Mutating a nanobody against a tautomerase-like protein

The surface covered by this nanobody brought together both ends of the target chain, helical patches bearing aromatic and small nonpolar side chains, and a short stretch of strand. The target was a 4-oxalocrotonate tautomerase-like domain-containing protein from Actinomycetes.

Target sequence: MPHLTVHVLEDDLVGREAELIEALTDAVVAVYGDWARDIVDVRLIGLPPGRWGIGGKPAQAPSPSVLFGIKEAAFGRPDAEDIVARLVSGVTDAIVAVFGEPVRSGVSVELVGSPAGRSGIGGVVITS

Starting nanobody sequence: EVQLLESGGGEVQPGGSLRLSCAASGFTFSRFLMSWYRQAPGKQREWVSTISKDGSTYYAESVKGRFTISRDNAKNTLYLQMSSLRAEDTAVYYCATALSADFIEDEASYDYWGQGTLVTVKP

All structures and outcomes here came from computation, not measurement. Residues are numbered sequentially along each chain, not by an antibody scheme. Each mutant was compared with its parent, the best design up to that point.

Consider D54Y, in CDR2. Predicted affinity was essentially unchanged, and the parent stayed. Tyrosine packed against target D38, replacing an aspartate that had sat near that like charge. The lack of benefit suggested that the repulsion had cost little.

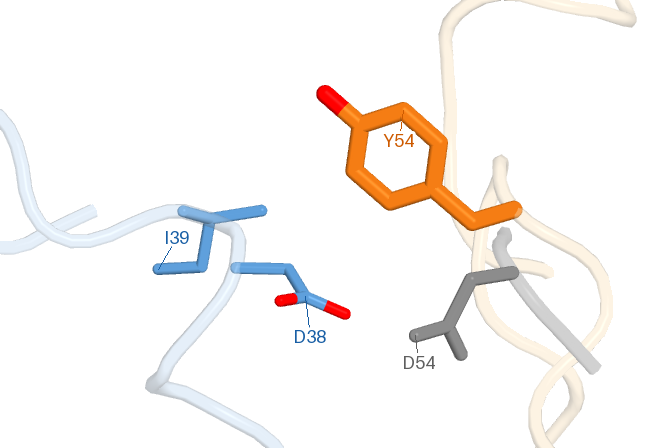
D54Y beside target D38 and I39, with the old side chain gray, the new one orange and target residues blue. Throughout, dashed lines are the polar contacts of just the one model drawn; the description keeps to bonds found in a majority of the models.

The CDR2 mutant Y58F was predicted to associate about as readily as the parent and was not kept. Both rings lay against target D34 and W35, so the hydroxyl appeared dispensable. New contacts from binder S52 and D54 to target D38 brought no evident advantage.

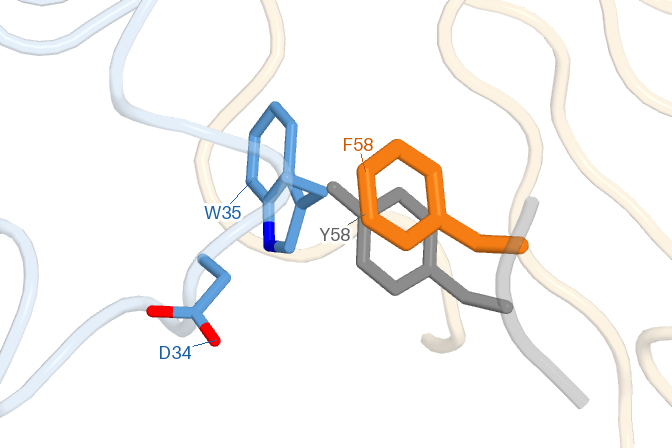
Y58F with target D34 and W35.

D106F, in CDR3, performed better in the predictions and became the parent. Aspartate had formed a salt bridge with target R77, whereas phenylalanine packed against it. An aromatic face can suit arginine's flat charged group, though added contacts by binder D102, F103 and D111 may also have helped.

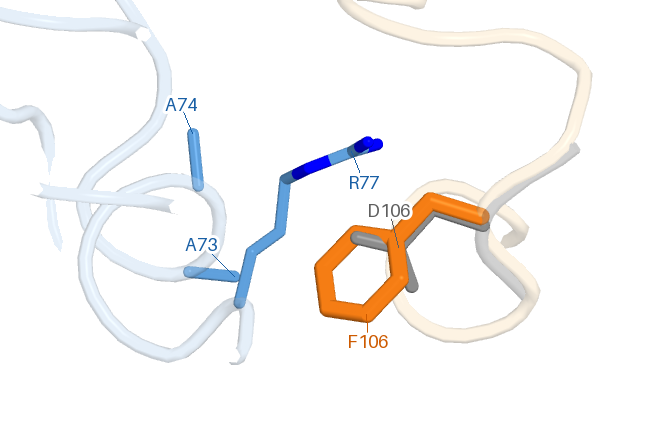
D106F with target A73, A74 and R77.

With F103M, in CDR3, predicted binding was strongly disfavoured. Phenylalanine had nestled among target Y32, I70, A74, R77 and I83. Methionine no longer reached I70, and binder D102 lost its contacts with target M1 and its packing against Y32. The rigid ring probably both filled the pocket and steadied its neighbour.

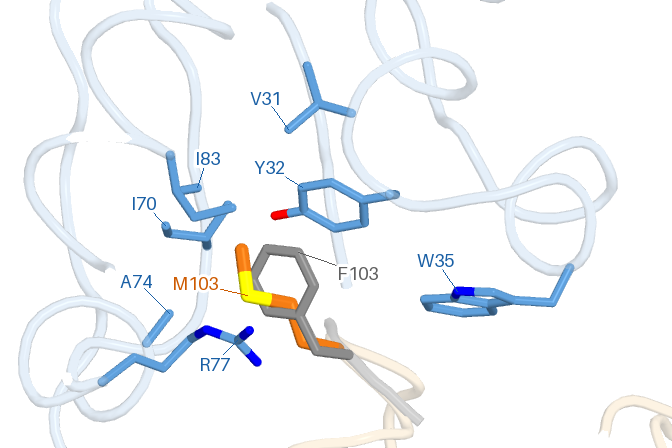
F103M among target Y32, I70, A74, R77 and I83.

Consider L99I, in CDR3, which left predicted affinity about level and was not retained. Isoleucine preserved leucine's contacts with target V124 and I126 and added I121. This nonpolar patch seemed to accept either isomer equally well.

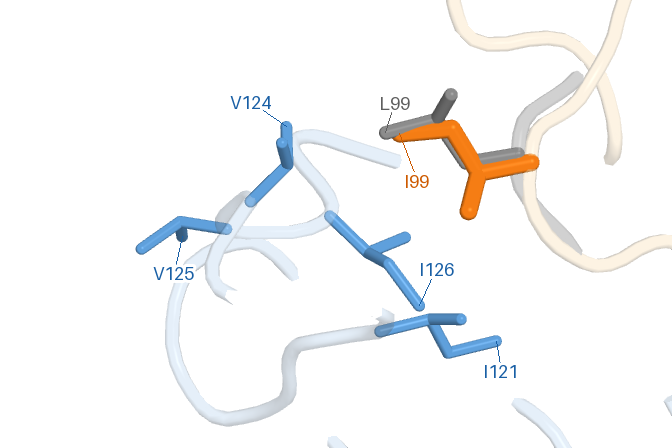
L99I with target I121, V124, V125 and I126.

The CDR3 double mutant A101W and D111L was predicted to associate far less readily than the parent, and could not be placed reliably. Alanine had touched target W35 and made a backbone hydrogen bond with M1, while aspartate had hydrogen-bonded to target T127 and S128. Tryptophan's bulk, the loss of aspartate's bonds, or both could have been responsible.

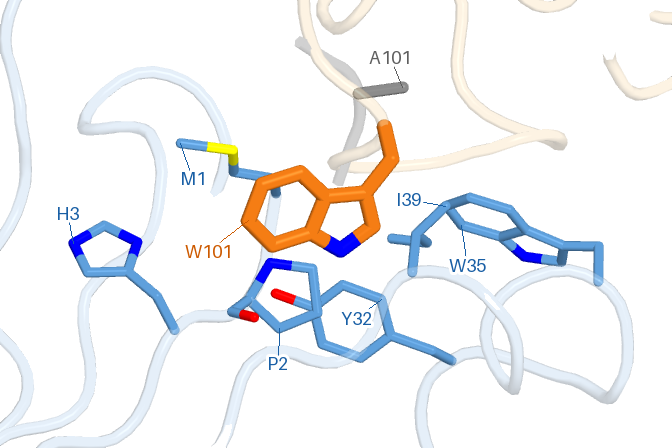
A101W overlaid on the parent's pose, near target M1, Y32 and W35.

F103I performed far worse in the modelling, leaving no dependable structure to inspect. Like methionine, isoleucine was hydrophobic but lacked a ring, suggesting that the pocket between target Y32, I70 and I83 needed phenylalanine's size and flat shape.

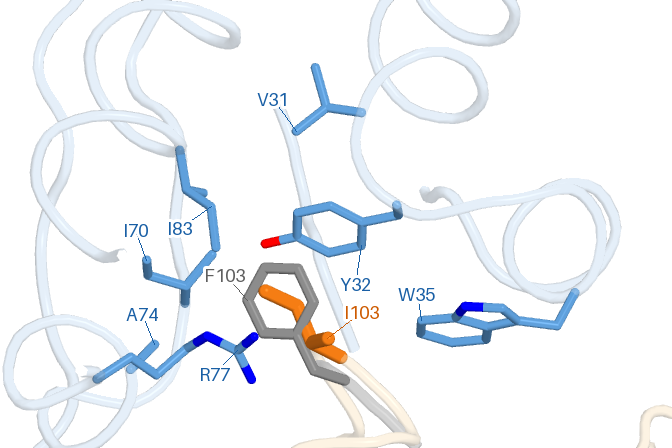
F103I among target Y32, I70, A74, R77 and I83.

With Y58R in CDR2 and D111M in CDR3, the computed interaction was strongly disfavoured and its geometry uncertain. A flexible cation replaced the ring against target D34 and W35, and a nonpolar chain replaced the hydrogen-bonding group at the target's C-terminus. Their effects could not be separated.

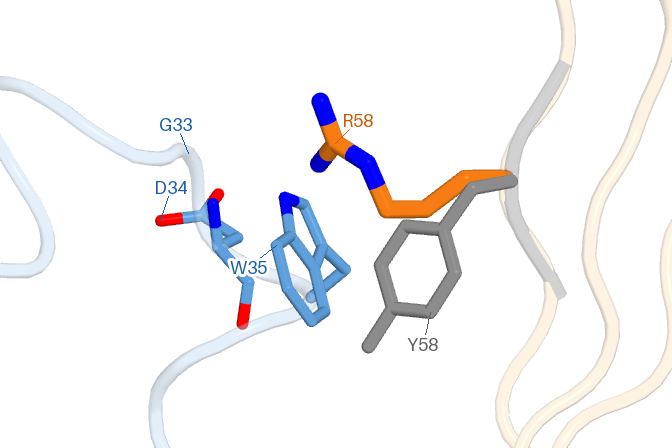
Y58R overlaid on the parent's pose, near target G33, D34 and W35.

Consider A108S with S109P, both in CDR3. Predicted affinity fell sharply, and no clear binding mode emerged. Alanine had only grazed target A73 and S128, while binder S109 had made backbone hydrogen bonds to target K71 and S128. Proline restricts the backbone and lacks an amide hydrogen, making it a plausible but unproven cause.

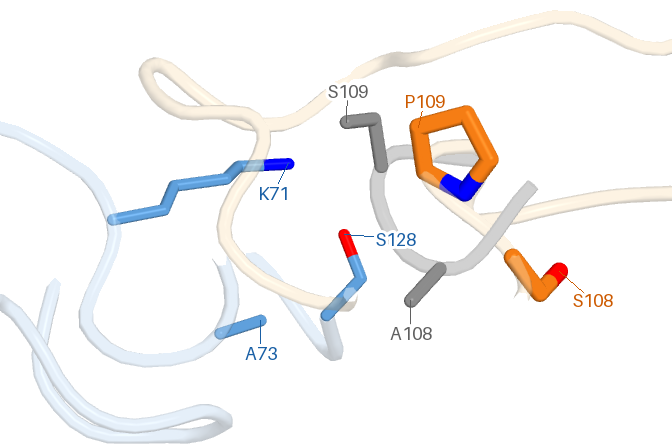
S109P and A108S overlaid on the parent's pose, near target K71, A73 and S128.

The single mutant D111F was expected to associate far less readily, and its placement was unresolved. A phenyl ring could not reproduce aspartate's hydrogen bonds to target T127 and S128. Changing this position alone was thus damaging, which may partly explain the earlier pairs that included it.

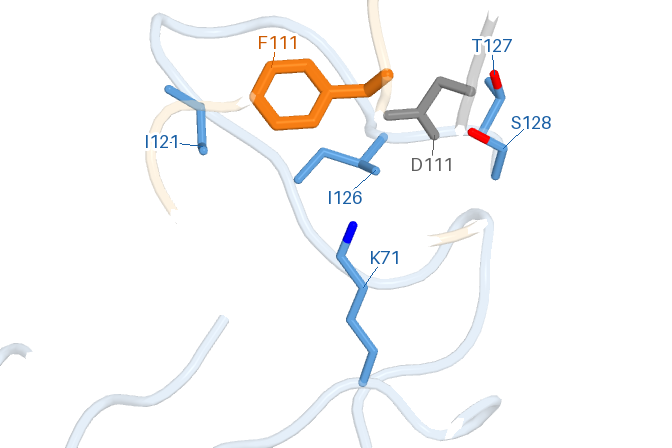
D111F with target K71, I126, T127 and S128.

L99Y with I104L, both in CDR3, performed far worse in the predictions and gave no trustworthy complex. Binder L99 had rested on target V124 and I126, and binder I104 on target W35. Either the larger, more polar tyrosine or leucine's different branching might have spoiled the fit.

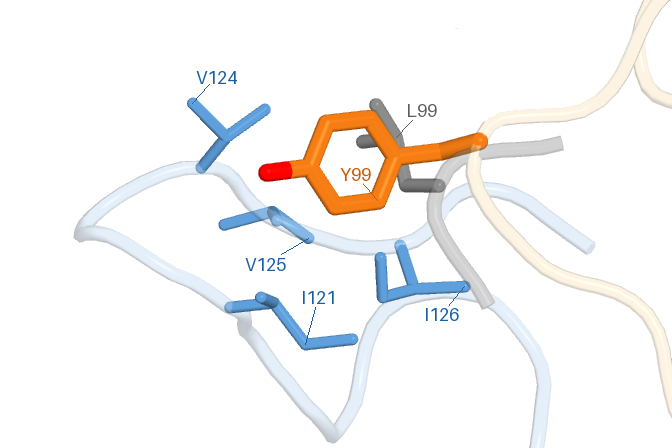
L99Y with target I121, V124, V125 and I126.

With A101L, in CDR3, predicted binding was favoured, and the mutation was carried forward. Leucine kept the backbone hydrogen bond to target M1 and the contact with W35, while binder F106 gained contact with target A73. The unchanged partners at position 101 did not explain the gain, though leucine may have covered the tryptophan more fully.

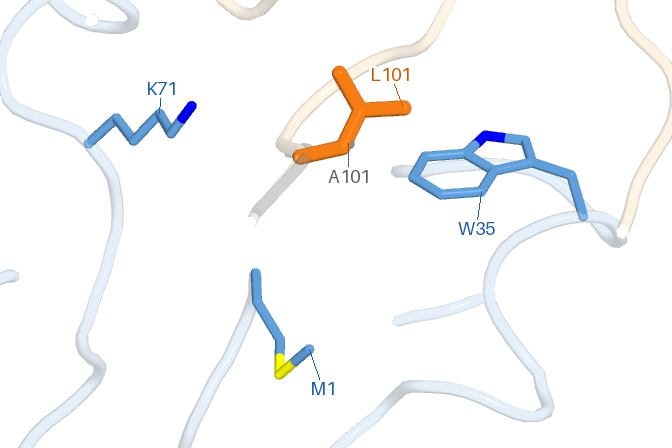
A101L with target M1, W35 and K71.

Consider D102Y, in CDR3, which greatly lowered predicted affinity and left the binding geometry in doubt. Aspartate had hydrogen-bonded to target Y32 and the backbones of M1 and K71, while also lying against I70. Tyrosine was probably too large for this close polar network.

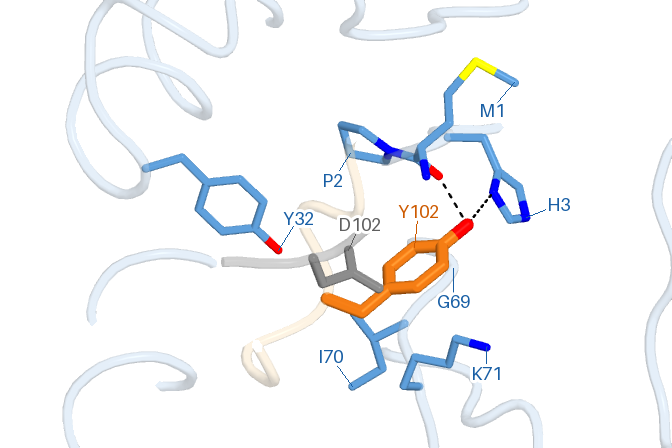
D102Y among target M1, Y32, I70 and K71.

The CDR3 mutant E105R was predicted to associate far less readily, with no reliable orientation on the target. Glutamate had formed a salt bridge with target R77. Reversing the charge presumably turned that attraction into repulsion.

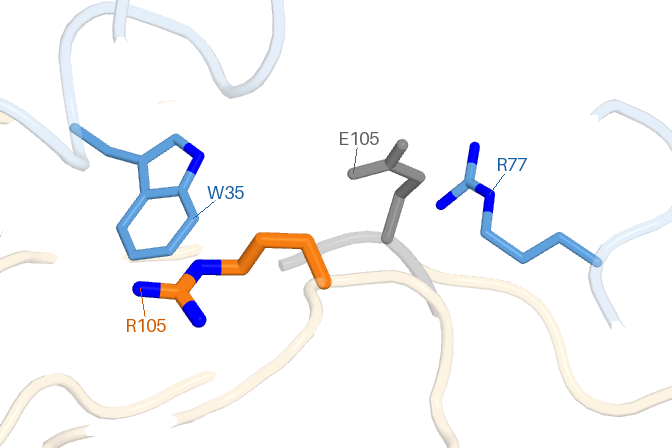
E105R overlaid on the parent's pose, near target W35 and R77.

S52N in CDR2 with S109T in CDR3 performed better in the modelling, and both joined the parent. Binder S52 had lacked a steady partner, but asparagine hydrogen-bonded to the backbone of target W35. Threonine kept the backbone bonds at 109 and, with its extra methyl group, packed against target K71, A73 and A74. Binder D111 also gained a salt bridge with target K71, and binder F106 exchanged target A73 for G76. Neither mutation could be credited alone.

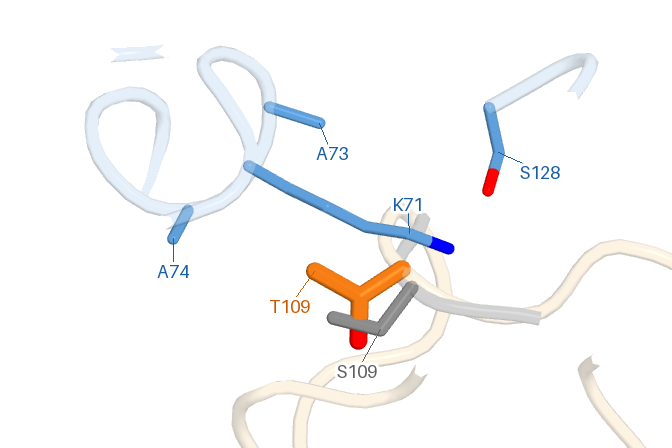
S109T with target K71, A73, A74 and S128.

With Y58S and T109Y, the computed interaction was strongly disfavoured, and the complex was poorly defined. Serine removed the ring that had met target D34 and W35, while tyrosine put a large ring where threonine had fitted against target K71, A73 and A74. Lost packing and crowding were both possible causes.

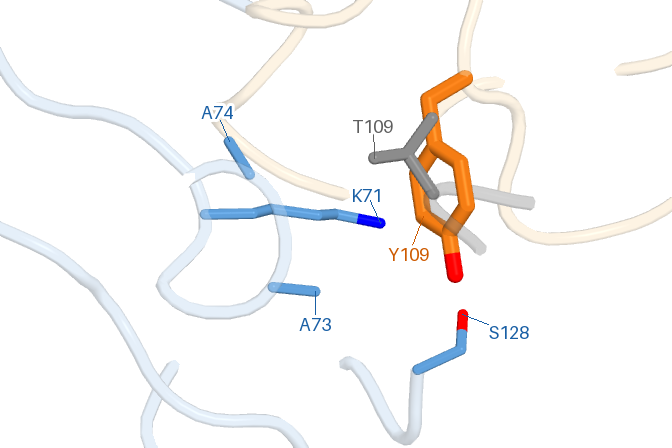
T109Y with target K71, A73, A74 and S128.

Consider D111Y. Predicted affinity dropped steeply, without a credible bound structure. Aspartate had paired with target K71 and hydrogen-bonded to S128. As with phenylalanine, a neutral ring apparently could not replace the compact carboxylate, even when it carried a hydroxyl.

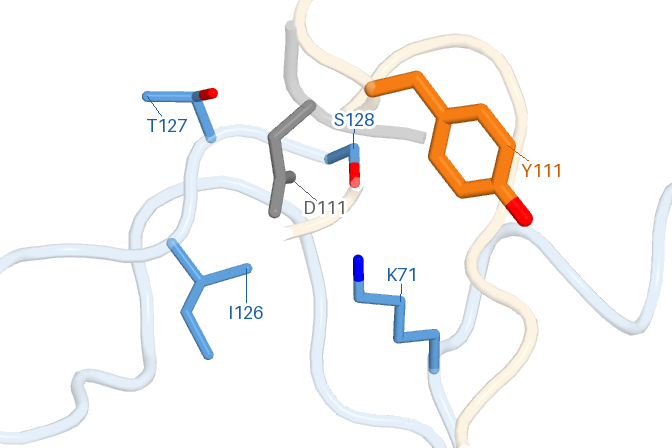
D111Y overlaid on the parent's pose, near target K71, I126, T127 and S128.

The best design overall carried S52N, A101L, D106F and S109T. It was predicted to bind far better than the starting nanobody, through a confidently modelled interface.

Final sequence: EVQLLESGGGEVQPGGSLRLSCAASGFTFSRFLMSWYRQAPGKQREWVSTINKDGSTYYAESVKGRFTISRDNAKNTLYLQMSSLRAEDTAVYYCATALSLDFIEFEATYDYWGQGTLVTVKP

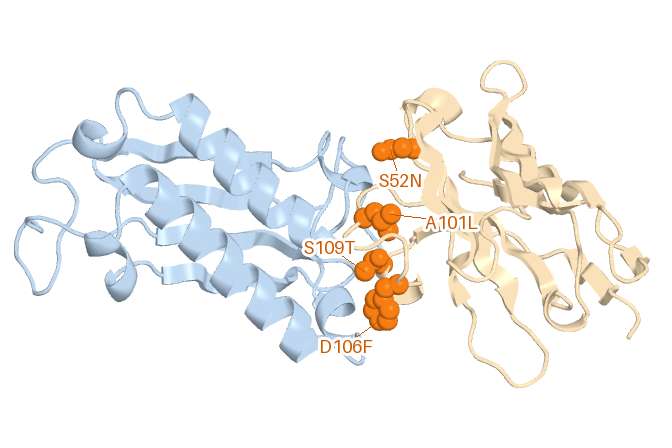
The whole final complex, with the target pale blue, the binder pale orange and the mutated side chains as orange spheres.

The predictions favoured an interface carried mainly by CDR3. At its centre, binder D102 supplied a small hydrogen-bonding acid among target M1, Y32 and K71, and binder F103 filled the adjoining pocket with an aromatic ring. Acids were also preferred at binder 105, facing target R77, and at 111, facing target K71 and the C-terminus.

Around that core, the models favoured leucine at binder 101 against target W35, phenylalanine at 106 against target R77, and either leucine or isoleucine at 99. Asparagine at 52 and threonine at 109 helped as a pair, and either tyrosine or phenylalanine served at 58. The clearest changes to avoid were removing the ring at 103, placing rings at 102 or 111, and reversing the charge at 105. Tryptophan at 101, tyrosine at 99, nonaromatic residues at 58, and proline or tyrosine at 109 remained suspect, having fared poorly only alongside other mutations.